The target was an acylphosphatase from Paenibacillus, a small enzyme that hydrolyses acyl phosphates. The site lay across two helices and their adjoining loops, a hydrophobic patch with a polar, charged rim, and the binder was a 120-residue nanobody.

Target sequence: MVRKQIVFSGRVQNVGFRLEIYTIAERMKLTGRVQNLNDGSVEVEVQGEEQRISFLVHCMKSLKRASVKKVTMSDLPLNESEKDFTIVK

Starting nanobody: QVQLQESGGGLVQAGGSLRLSCAASGSNFRILFFGWYRQAPGKEREQVAGIASDGFTYYADSVKGRFTISRDNDTVYLQMNSLKPEDTAVYYCAAYATDSSGYGLPRWYWGQGTQVTVSS

The two are predicted to dock like this:
């Protein structure tokens, strides 16, 4: 069980990217949140099994609707009260 | 618009092997990734393996080193070696797929399930 901050940079806004992350995260029983940032990137805080988080990232890098140019990842403290995955407006 | 057809389930002795197959068919589809899930009686359905379109694979800890997922176009396989009685479950193929252009919103599709029974 780990928690990660992930930032996707490139052509990743207004292409359904947050919805895709949500859909995959729900199916893989990952918790967290996703939001657009003002610089045009998409930020994800995601918690769960580390290999499932890696799988999510690989799936997002493969989307034809988007163009992921950079992915950064950082460790975060666990949030033991987190129970779902949400899209932040 | 996508149908998944599983095969290869059955009864096998502990320590044995089985190979599951799942063929995707239909029109106007592009598979983003495949997964294998299983559900034993009285337990929650769990993902045991997944393969992304770039070839990246995921395995649950309980099967790592014993199971191998592979993909050939629109067919996904699960090679199950060193089977244990606790691997007894209904195994489901799943696919996350979009239209053939790749620009449509993807949807999840499920197979009907195939029974795997491992006797001691």
């Amino acid at each position: 069980m780990v928690r990660k901050q992930i930032v996707f940079s490139g052509r990743v806004q207004n292409v359904g990217f947050r919805l895709e992350i949500y859909t995959i995260a729900e199916r893989m029983k990952l918790t967290g949140r996703v939001q657009n940032l003002n610089d045009g990137s998409v930020e994800v805080e995601v918690q769960g099994e580390e290999q499932r988080i890696s799988f999510l990232v690989h799936c997002m890098k493969s989307l034809k609707r988007a163009s992921v140019k950079k992915v950064t990842m950082s460790d975060l403290p666990l949030n033991e009260s987190e129970k779902d995955f949400t899209i932040v407006k | 618009q996508v149908q998944l057809q599983e095969s290869g389930g059955g009864l096998v002795q502990a320590g044995g092997s089985l190979r599951l197959s799942c063929a995707a068919s239909g029109s106007n589809f592009r598979i983003l990734f495949f997964g294998w899930y299983r559900q034993a009686p009285g337990k929650e359905r769990e993902q045991v393996a997944g393969i992304a379109s770039d070839g990246f694979t995921y395995y649950a800890d309980s099967v790592k080193g014993r199971f191998t997922i592979s993909r050939d176009n629109d067919t996904v396989y699960l090679q199950m070696n060193s089977l244990k009685p606790e691997d007894t479950a209904v195994y489901y193929c799943a696919a996350y797929a979009t239209d053939s252009s790749g620009y449509g919103l993807p949807r999840w599709y499920w197979g009907q399930g195939t029974q795997v029974t491992v006797s001691s």

All the structures and effects described here are predictions from a model, untested by experiment. Numbering runs sequentially along each chain and follows no antibody scheme.

One target helix supplied Glu20, Thr23, Ile24, Arg27 and Met28. The other supplied Gln51, Arg52, Ser54, Phe55, His58, Cys59 and Ser62, and led into a loop bearing Leu63, Lys64 and Arg65. The starting nanobody laid CDR2 along the second helix and CDR3 against the first helix and the loop, with its CDR1 residue Phe33 between the helices.

The first mutant, Leu32Tyr + Tyr103Phe, was predicted to destabilize the complex relative to the starting design. Binder Leu32 had only grazed target Leu63, while Tyr103 in CDR3 had rested against target Lys64 and Arg65. The mutant could not be placed reliably, so it was unclear whether the extra bulk or the missing hydroxyl mattered.

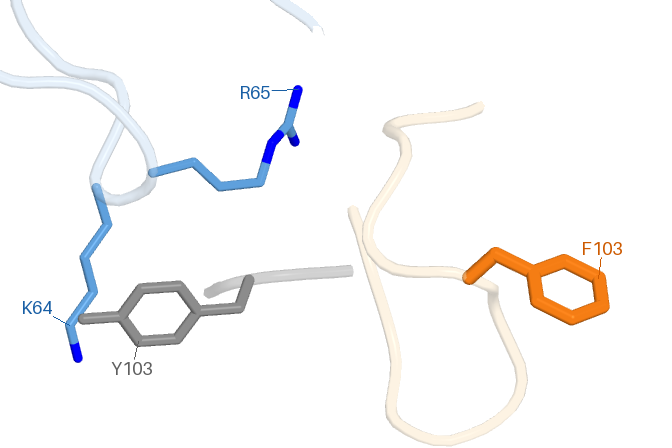
Tyr103Phe is overlaid on the earlier pose beside target Lys64 and Arg65, with the old side chain gray, the new one orange and target residues blue. Only one of the repeated predictions is pictured each time, with dashes for its possible hydrogen bonds; some don't hold up in repeat predictions, and the text doesn't count them.

Phe56Tyr + Tyr58Leu, both in CDR2, was predicted to stabilize the complex and became the running best. Tyr56 kept the old ring's packing against target Ser54, Phe55 and His58. Leu58 gave up hydrogen bonds to target Glu49 and Arg52 but still lay against Gln51, Arg52 and Phe55. The backbone of binder Tyr59 gained a hydrogen bond to target Gln51, and binder Gln47 and Asp54 gained packing against target Met28 and His58, respectively, although binder Glu44 lost its salt bridge to target Lys29. The smaller leucine may have let CDR2 settle closer to the helix.

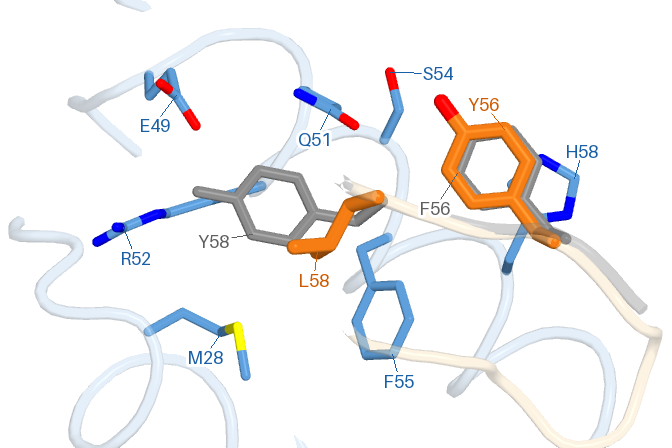
Tyr58Leu and Phe56Tyr are shown with target Glu49, Gln51, Arg52, Phe55 and His58.

Leu58Tyr + Tyr96Asn was predicted to be strongly deleterious, and no dependable pose emerged. It reversed the leucine edit and shortened a CDR3 side chain that had covered target Glu20, Thr23 and Ile24. A small, polar asparagine would probably cover that surface poorly, though the reversal could also have contributed.

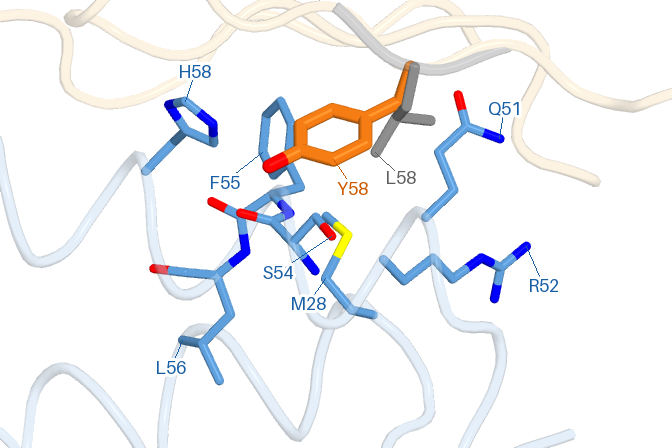
Leu58Tyr is overlaid on the earlier pose near target Gln51, Arg52 and Phe55.

Asp54Ser + Leu105Phe + Trp108Gln was predicted to destabilize the complex greatly. Binder Asp54 had hydrogen-bonded to and packed against target His58, Leu105 had brushed target Leu19, and Trp108 had leaned on target Arg27. Serine lacks the reach and charge of aspartate, but without a credible placement the loss could not be assigned to one edit.

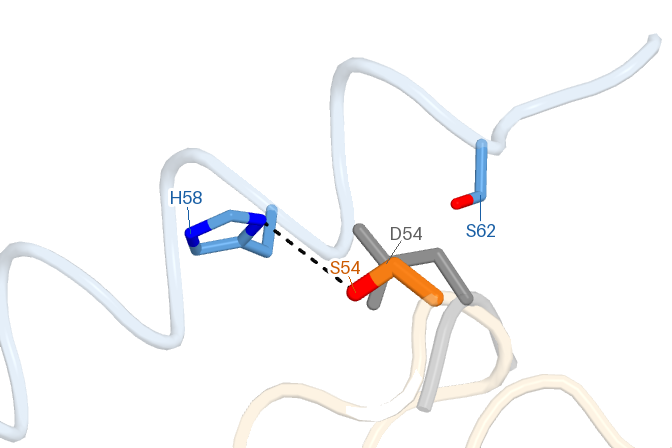
Asp54Ser is shown beside target His58 and Ser62.

For Tyr56Val + Tyr59Asp, the predicted effect was strongly deleterious, with the binding geometry unresolved. Valine probably could not span target Ser54, Phe55 and His58 as the ring had. Binder Tyr59 had bonded to target Gln51 through its backbone, so any harm from aspartate there may have been indirect.

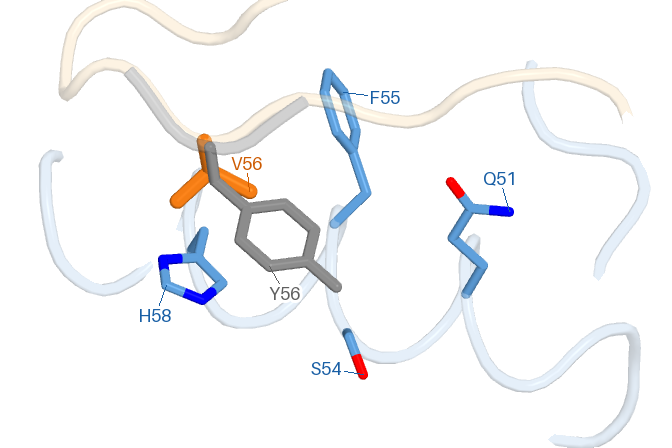
Tyr56Val is superimposed on the earlier pose against target Ser54, Phe55 and His58.

Gly50Ile + Ile51Met, at the start of CDR2, was predicted to be deleterious. Both original residues had skimmed target Phe55. Met51 did no more, whereas Ile50 packed against target Met28 and Phe55. However, binder Phe33, Gln47 and Tyr59 lost their respective contacts with target Ile24, Met28 and Gln51, suggesting that the new packing came at the price of displacing its neighbours.

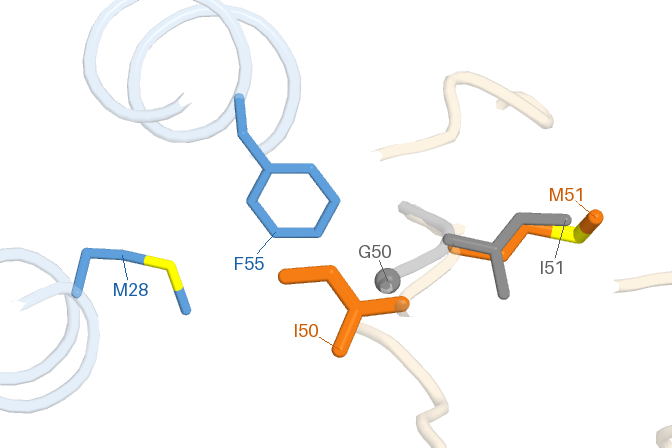
Gly50Ile and Ile51Met are shown with target Met28 and Phe55.

Asp54Ser + Pro106Val was predicted to destabilize the complex severely. It replaced both the aspartate bonded to target His58 and the CDR3 proline resting on target Glu20, and the new contacts could not be established. A second poor result with Asp54Ser suggested that the His58 contact mattered, although the edit was never made alone.

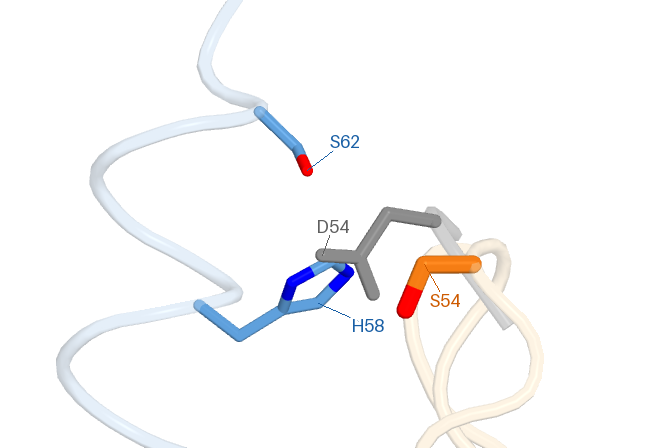
Asp54Ser appears with target His58 and Ser62.

Thr57Asn + Leu58Asn was predicted to be highly deleterious and yielded no trustworthy pose. Binder Thr57 had scarcely reached target Gln51, whereas Leu58 had fitted against Gln51, Arg52 and Phe55. Asparagine is close to leucine in size, so the cost of burying a polar amide beside the target's phenyl ring was a plausible explanation.

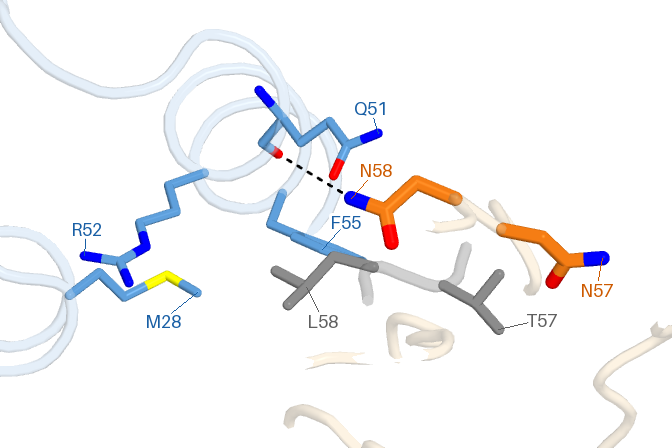
Leu58Asn and Thr57Asn are shown near target Gln51, Arg52 and Phe55.

Thr98Pro + Trp108Ile, both in CDR3, was predicted to stabilize the complex greatly and was carried forward as the running best. Thr98 had made no lasting contact, but Pro98 packed against target Leu63, and Ile108 retained the tryptophan's contact with target Arg27. Binder Leu32 now engaged target Ser62 and Leu63, and Pro106 reached target Thr23, while Tyr103 left target Arg65. Proline restricts the backbone and may have held the loop against the hydrophobic Leu63, though the smaller residue at 108 could also have helped it settle.

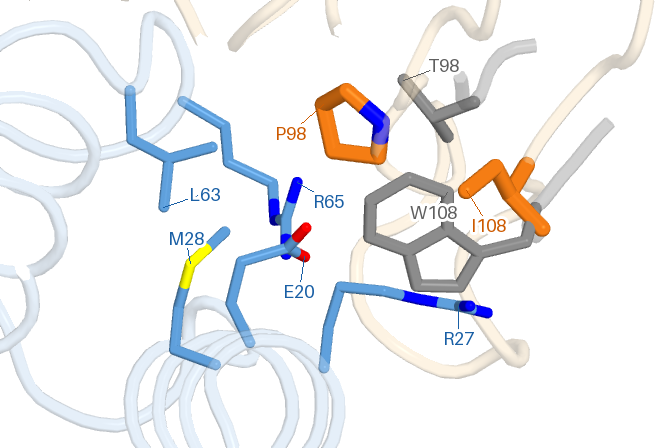
Trp108Ile and Thr98Pro are shown with target Glu20, Arg27, Leu63 and Arg65.

Tyr56Phe + Pro106Gly was predicted to be neutral, and the running best was retained. Phe56 covered target Ser54, Phe55 and His58 just as tyrosine had, implying that the hydroxyl added little. Gly106 only brushed target Glu20 and Thr23, where proline had packed, and binder Gln47 left target Met28, both at little apparent cost.

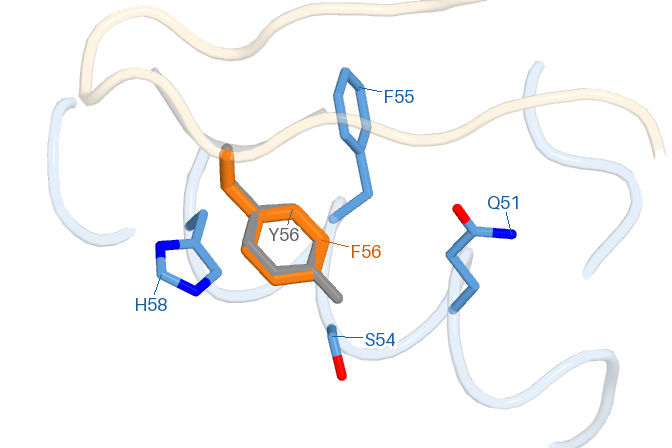
Tyr56Phe is shown against target Ser54, Phe55 and His58.

Leu32Tyr + Leu58Phe + Asp99Tyr was predicted to be strongly deleterious. Binder Leu32 had sat against target Ser62 and Leu63, Leu58 had adjoined target Phe55, and Asp99 had made a backbone hydrogen bond to target Arg65. The added rings may have crowded the interface, but the pose was too uncertain to show where.

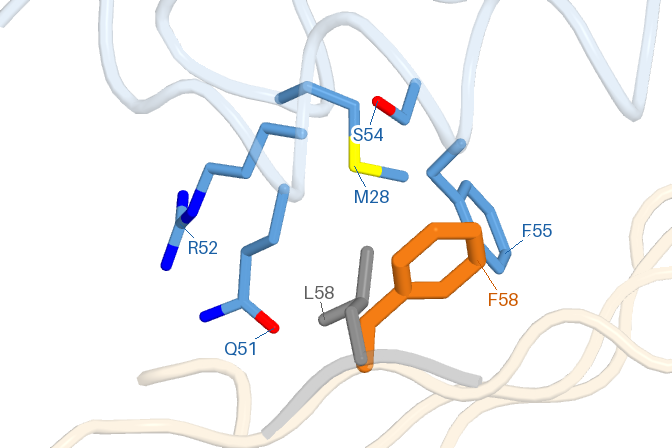
Leu58Phe is overlaid on the earlier pose among target Met28, Gln51, Arg52 and Phe55.

Arg30Asn + Gly50Glu + Leu58Val was predicted to be beneficial and became the running best. Asn30 in CDR1 kept the contact with target Lys64 while removing a positive charge beside it. Glu50 packed against target Phe55, presumably through its methylenes, and Val58 preserved the leucine's contacts. The nanobody's own framework Lys64 gained a salt bridge to target Glu49, although binder Phe33 and Gln47 left target Met28 and Pro106 left target Glu20. Better charge matching may have contributed, but no edit could be credited alone.

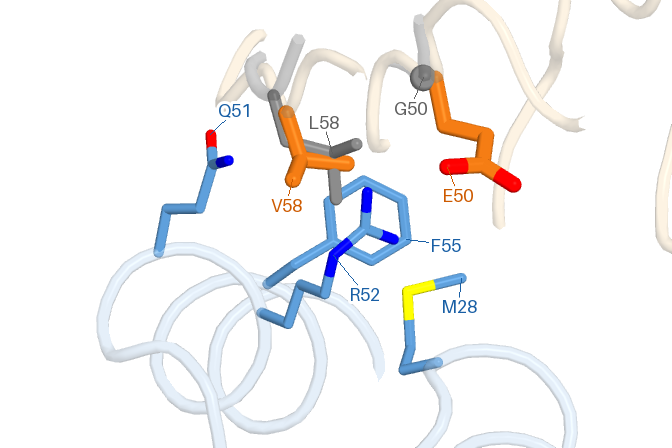
Leu58Val and Gly50Glu are shown with target Met28, Gln51, Arg52 and Phe55.

With Tyr96Lys + Ser101Trp, the complex was predicted to be greatly destabilized, and no clear arrangement was found. Binder Tyr96 had hydrogen-bonded to target Glu20 and lain across Thr23, Ile24 and Arg27, while Ser101 had hardly met target Arg65. Lysine could in principle pair with Glu20, but it would also bring a charge close to Ile24 and Arg27, which may have been costly.

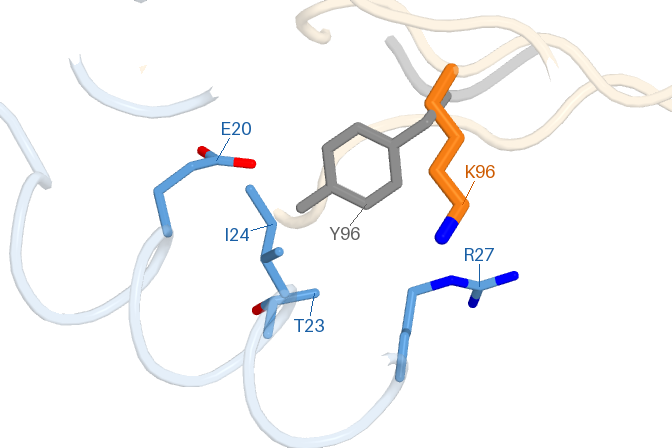
Tyr96Lys is superimposed on the earlier pose beside target Glu20, Thr23, Ile24 and Arg27.

Leu32Ala + Tyr96Leu was predicted to leave stability about unchanged and was not kept. Ala32 gave up the packing against target Ser62 and Leu63, and Leu96 lost the bond to target Glu20 but still covered Thr23 and Ile24. Binder Ser53, Lys64 and Pro98 also lost contacts. New packing of binder Glu50 against target Met28, and of Pro106 against target Leu19 and Glu20, may have compensated.

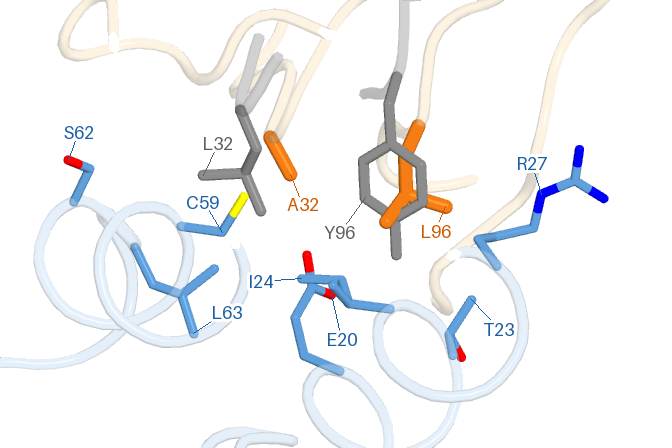
Tyr96Leu and Leu32Ala are shown with target Glu20, Thr23, Ile24, Ser62 and Leu63.

Glu50Tyr + Tyr96Phe was predicted to be highly deleterious, with no reliable placement. Phenylalanine removed the hydroxyl available to target Glu20, yet the mutant with leucine had tolerated that loss. A bulky tyrosine at binder position 50, crowding target Phe55, was therefore the likelier cause.

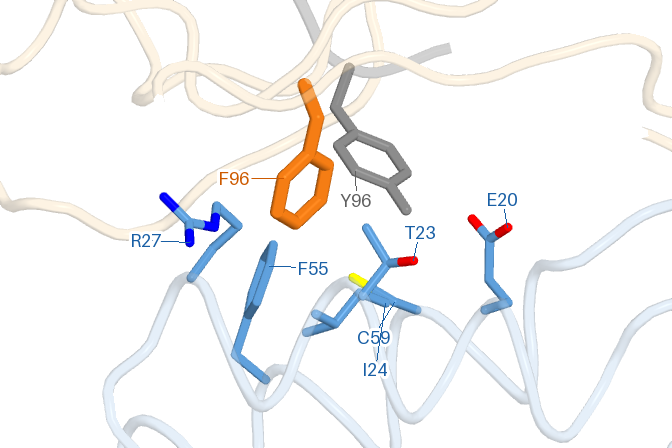
Tyr96Phe is shown near target Glu20, Thr23, Ile24 and Arg27.

Ser53Tyr + Pro98Gln was predicted to destabilize the complex sharply. In CDR2, Tyr53 merely grazed target Ser62, to which serine had hydrogen-bonded. Gln98 lay against target Arg65 instead of Leu63, and binder Asp99 lost its backbone bond to Arg65. Both edits seemed to loosen the hold on this end of the site, even though binder Pro106 regained target Glu20.

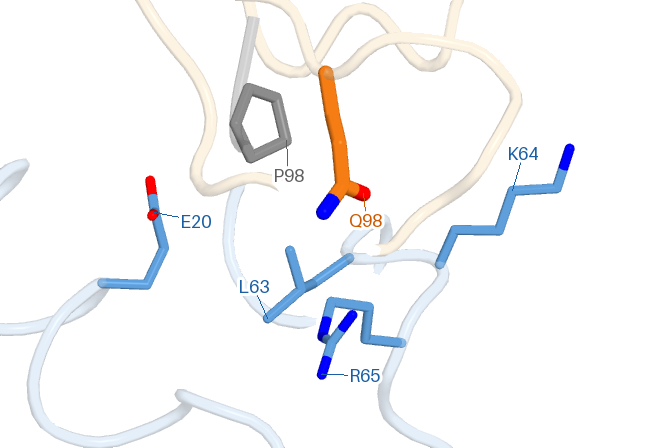
Pro98Gln is shown with target Glu20, Leu63, Lys64 and Arg65.

Phe33Val + Tyr56Asp + Asp99Ser was predicted to be strongly deleterious and could not be positioned with confidence. Binder Phe33 had covered target Phe55 and Cys59, and Tyr56 had also flanked Phe55. Removing both rings probably stripped away central packing, whereas serine could in principle have kept the backbone bond to target Arg65.

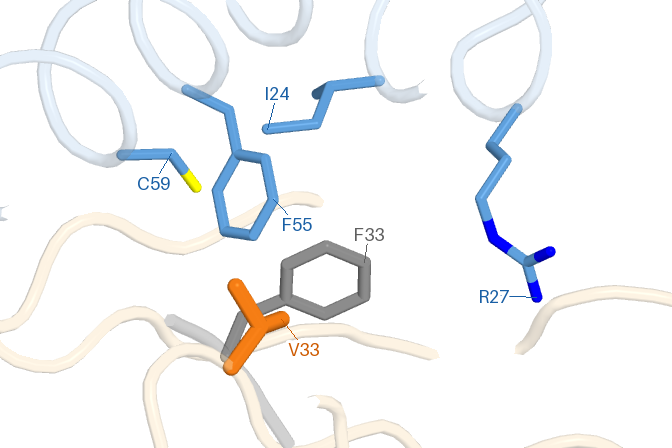
Phe33Val is overlaid on the earlier pose among target Ile24, Arg27, Phe55 and Cys59.

Leu32Phe + Phe33Tyr, both in CDR1, was predicted to be deleterious. Phe32 reached target Ile24 and Cys59 while leaving Ser62, and Tyr33 added a hydrogen bond to target Arg27 and packing against Met28. Target Glu20 gained contacts with binder Pro98 and Asp99 but lost its packing with Tyr96. These changes, mostly gains, did not explain the result.

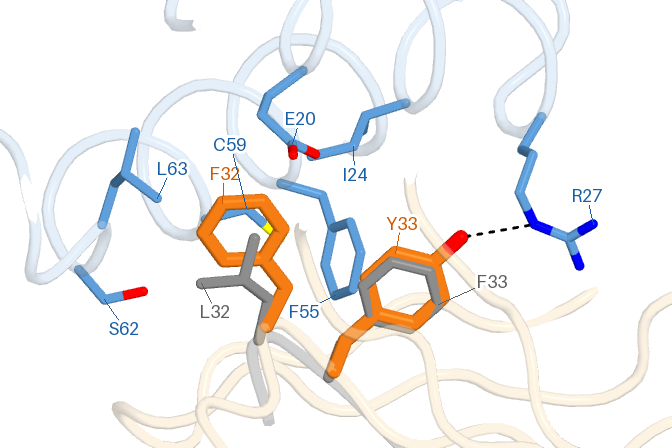
Leu32Phe and Phe33Tyr are shown with target Glu20, Ile24, Arg27, Phe55, Cys59 and Leu63.

The best design overall differed from the start by Arg30Asn + Gly50Glu + Phe56Tyr + Tyr58Val + Thr98Pro + Trp108Ile. It was predicted to form a far more stable complex, with a confidently modelled interface.

Final nanobody: QVQLQESGGGLVQAGGSLRLSCAASGSNFNILFFGWYRQAPGKEREQVAEIASDGYTVYADSVKGRFTISRDNDTVYLQMNSLKPEDTAVYYCAAYAPDSSGYGLPRIYWGQGTQVTVSS

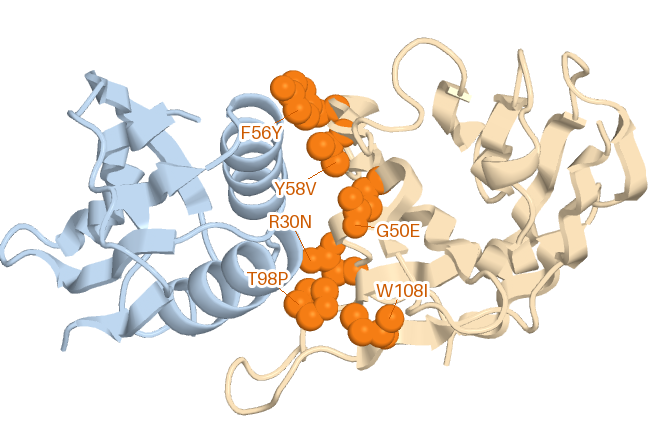
The whole final complex is shown with the target pale blue, the binder pale orange and the side chains that differ from the start as orange spheres.

Taken together, the predictions favored a binder that surrounded target Phe55, with phenylalanine at binder position 33, either phenylalanine or tyrosine at 56, and a compact aliphatic residue at 58. Glutamate was accommodated at 50, whereas mutants with isoleucine or tyrosine there fared worse. At the rim, they favored binder Ser53 and Asp54 for hydrogen bonds to target Ser62 and His58, Pro98 against target Leu63, and an uncharged residue at 30 beside target Lys64. Against the first helix, they accepted tyrosine or leucine at 96, over target Thr23 and Ile24, and isoleucine at 108, along target Arg27.

They disfavored mutants that put asparagine or lysine into these packing positions, removed the rings at 33 and 56, or added aromatic bulk at 32, 50, 53 or 58. Because every mutant combined edits, each of these preferences remained an inference.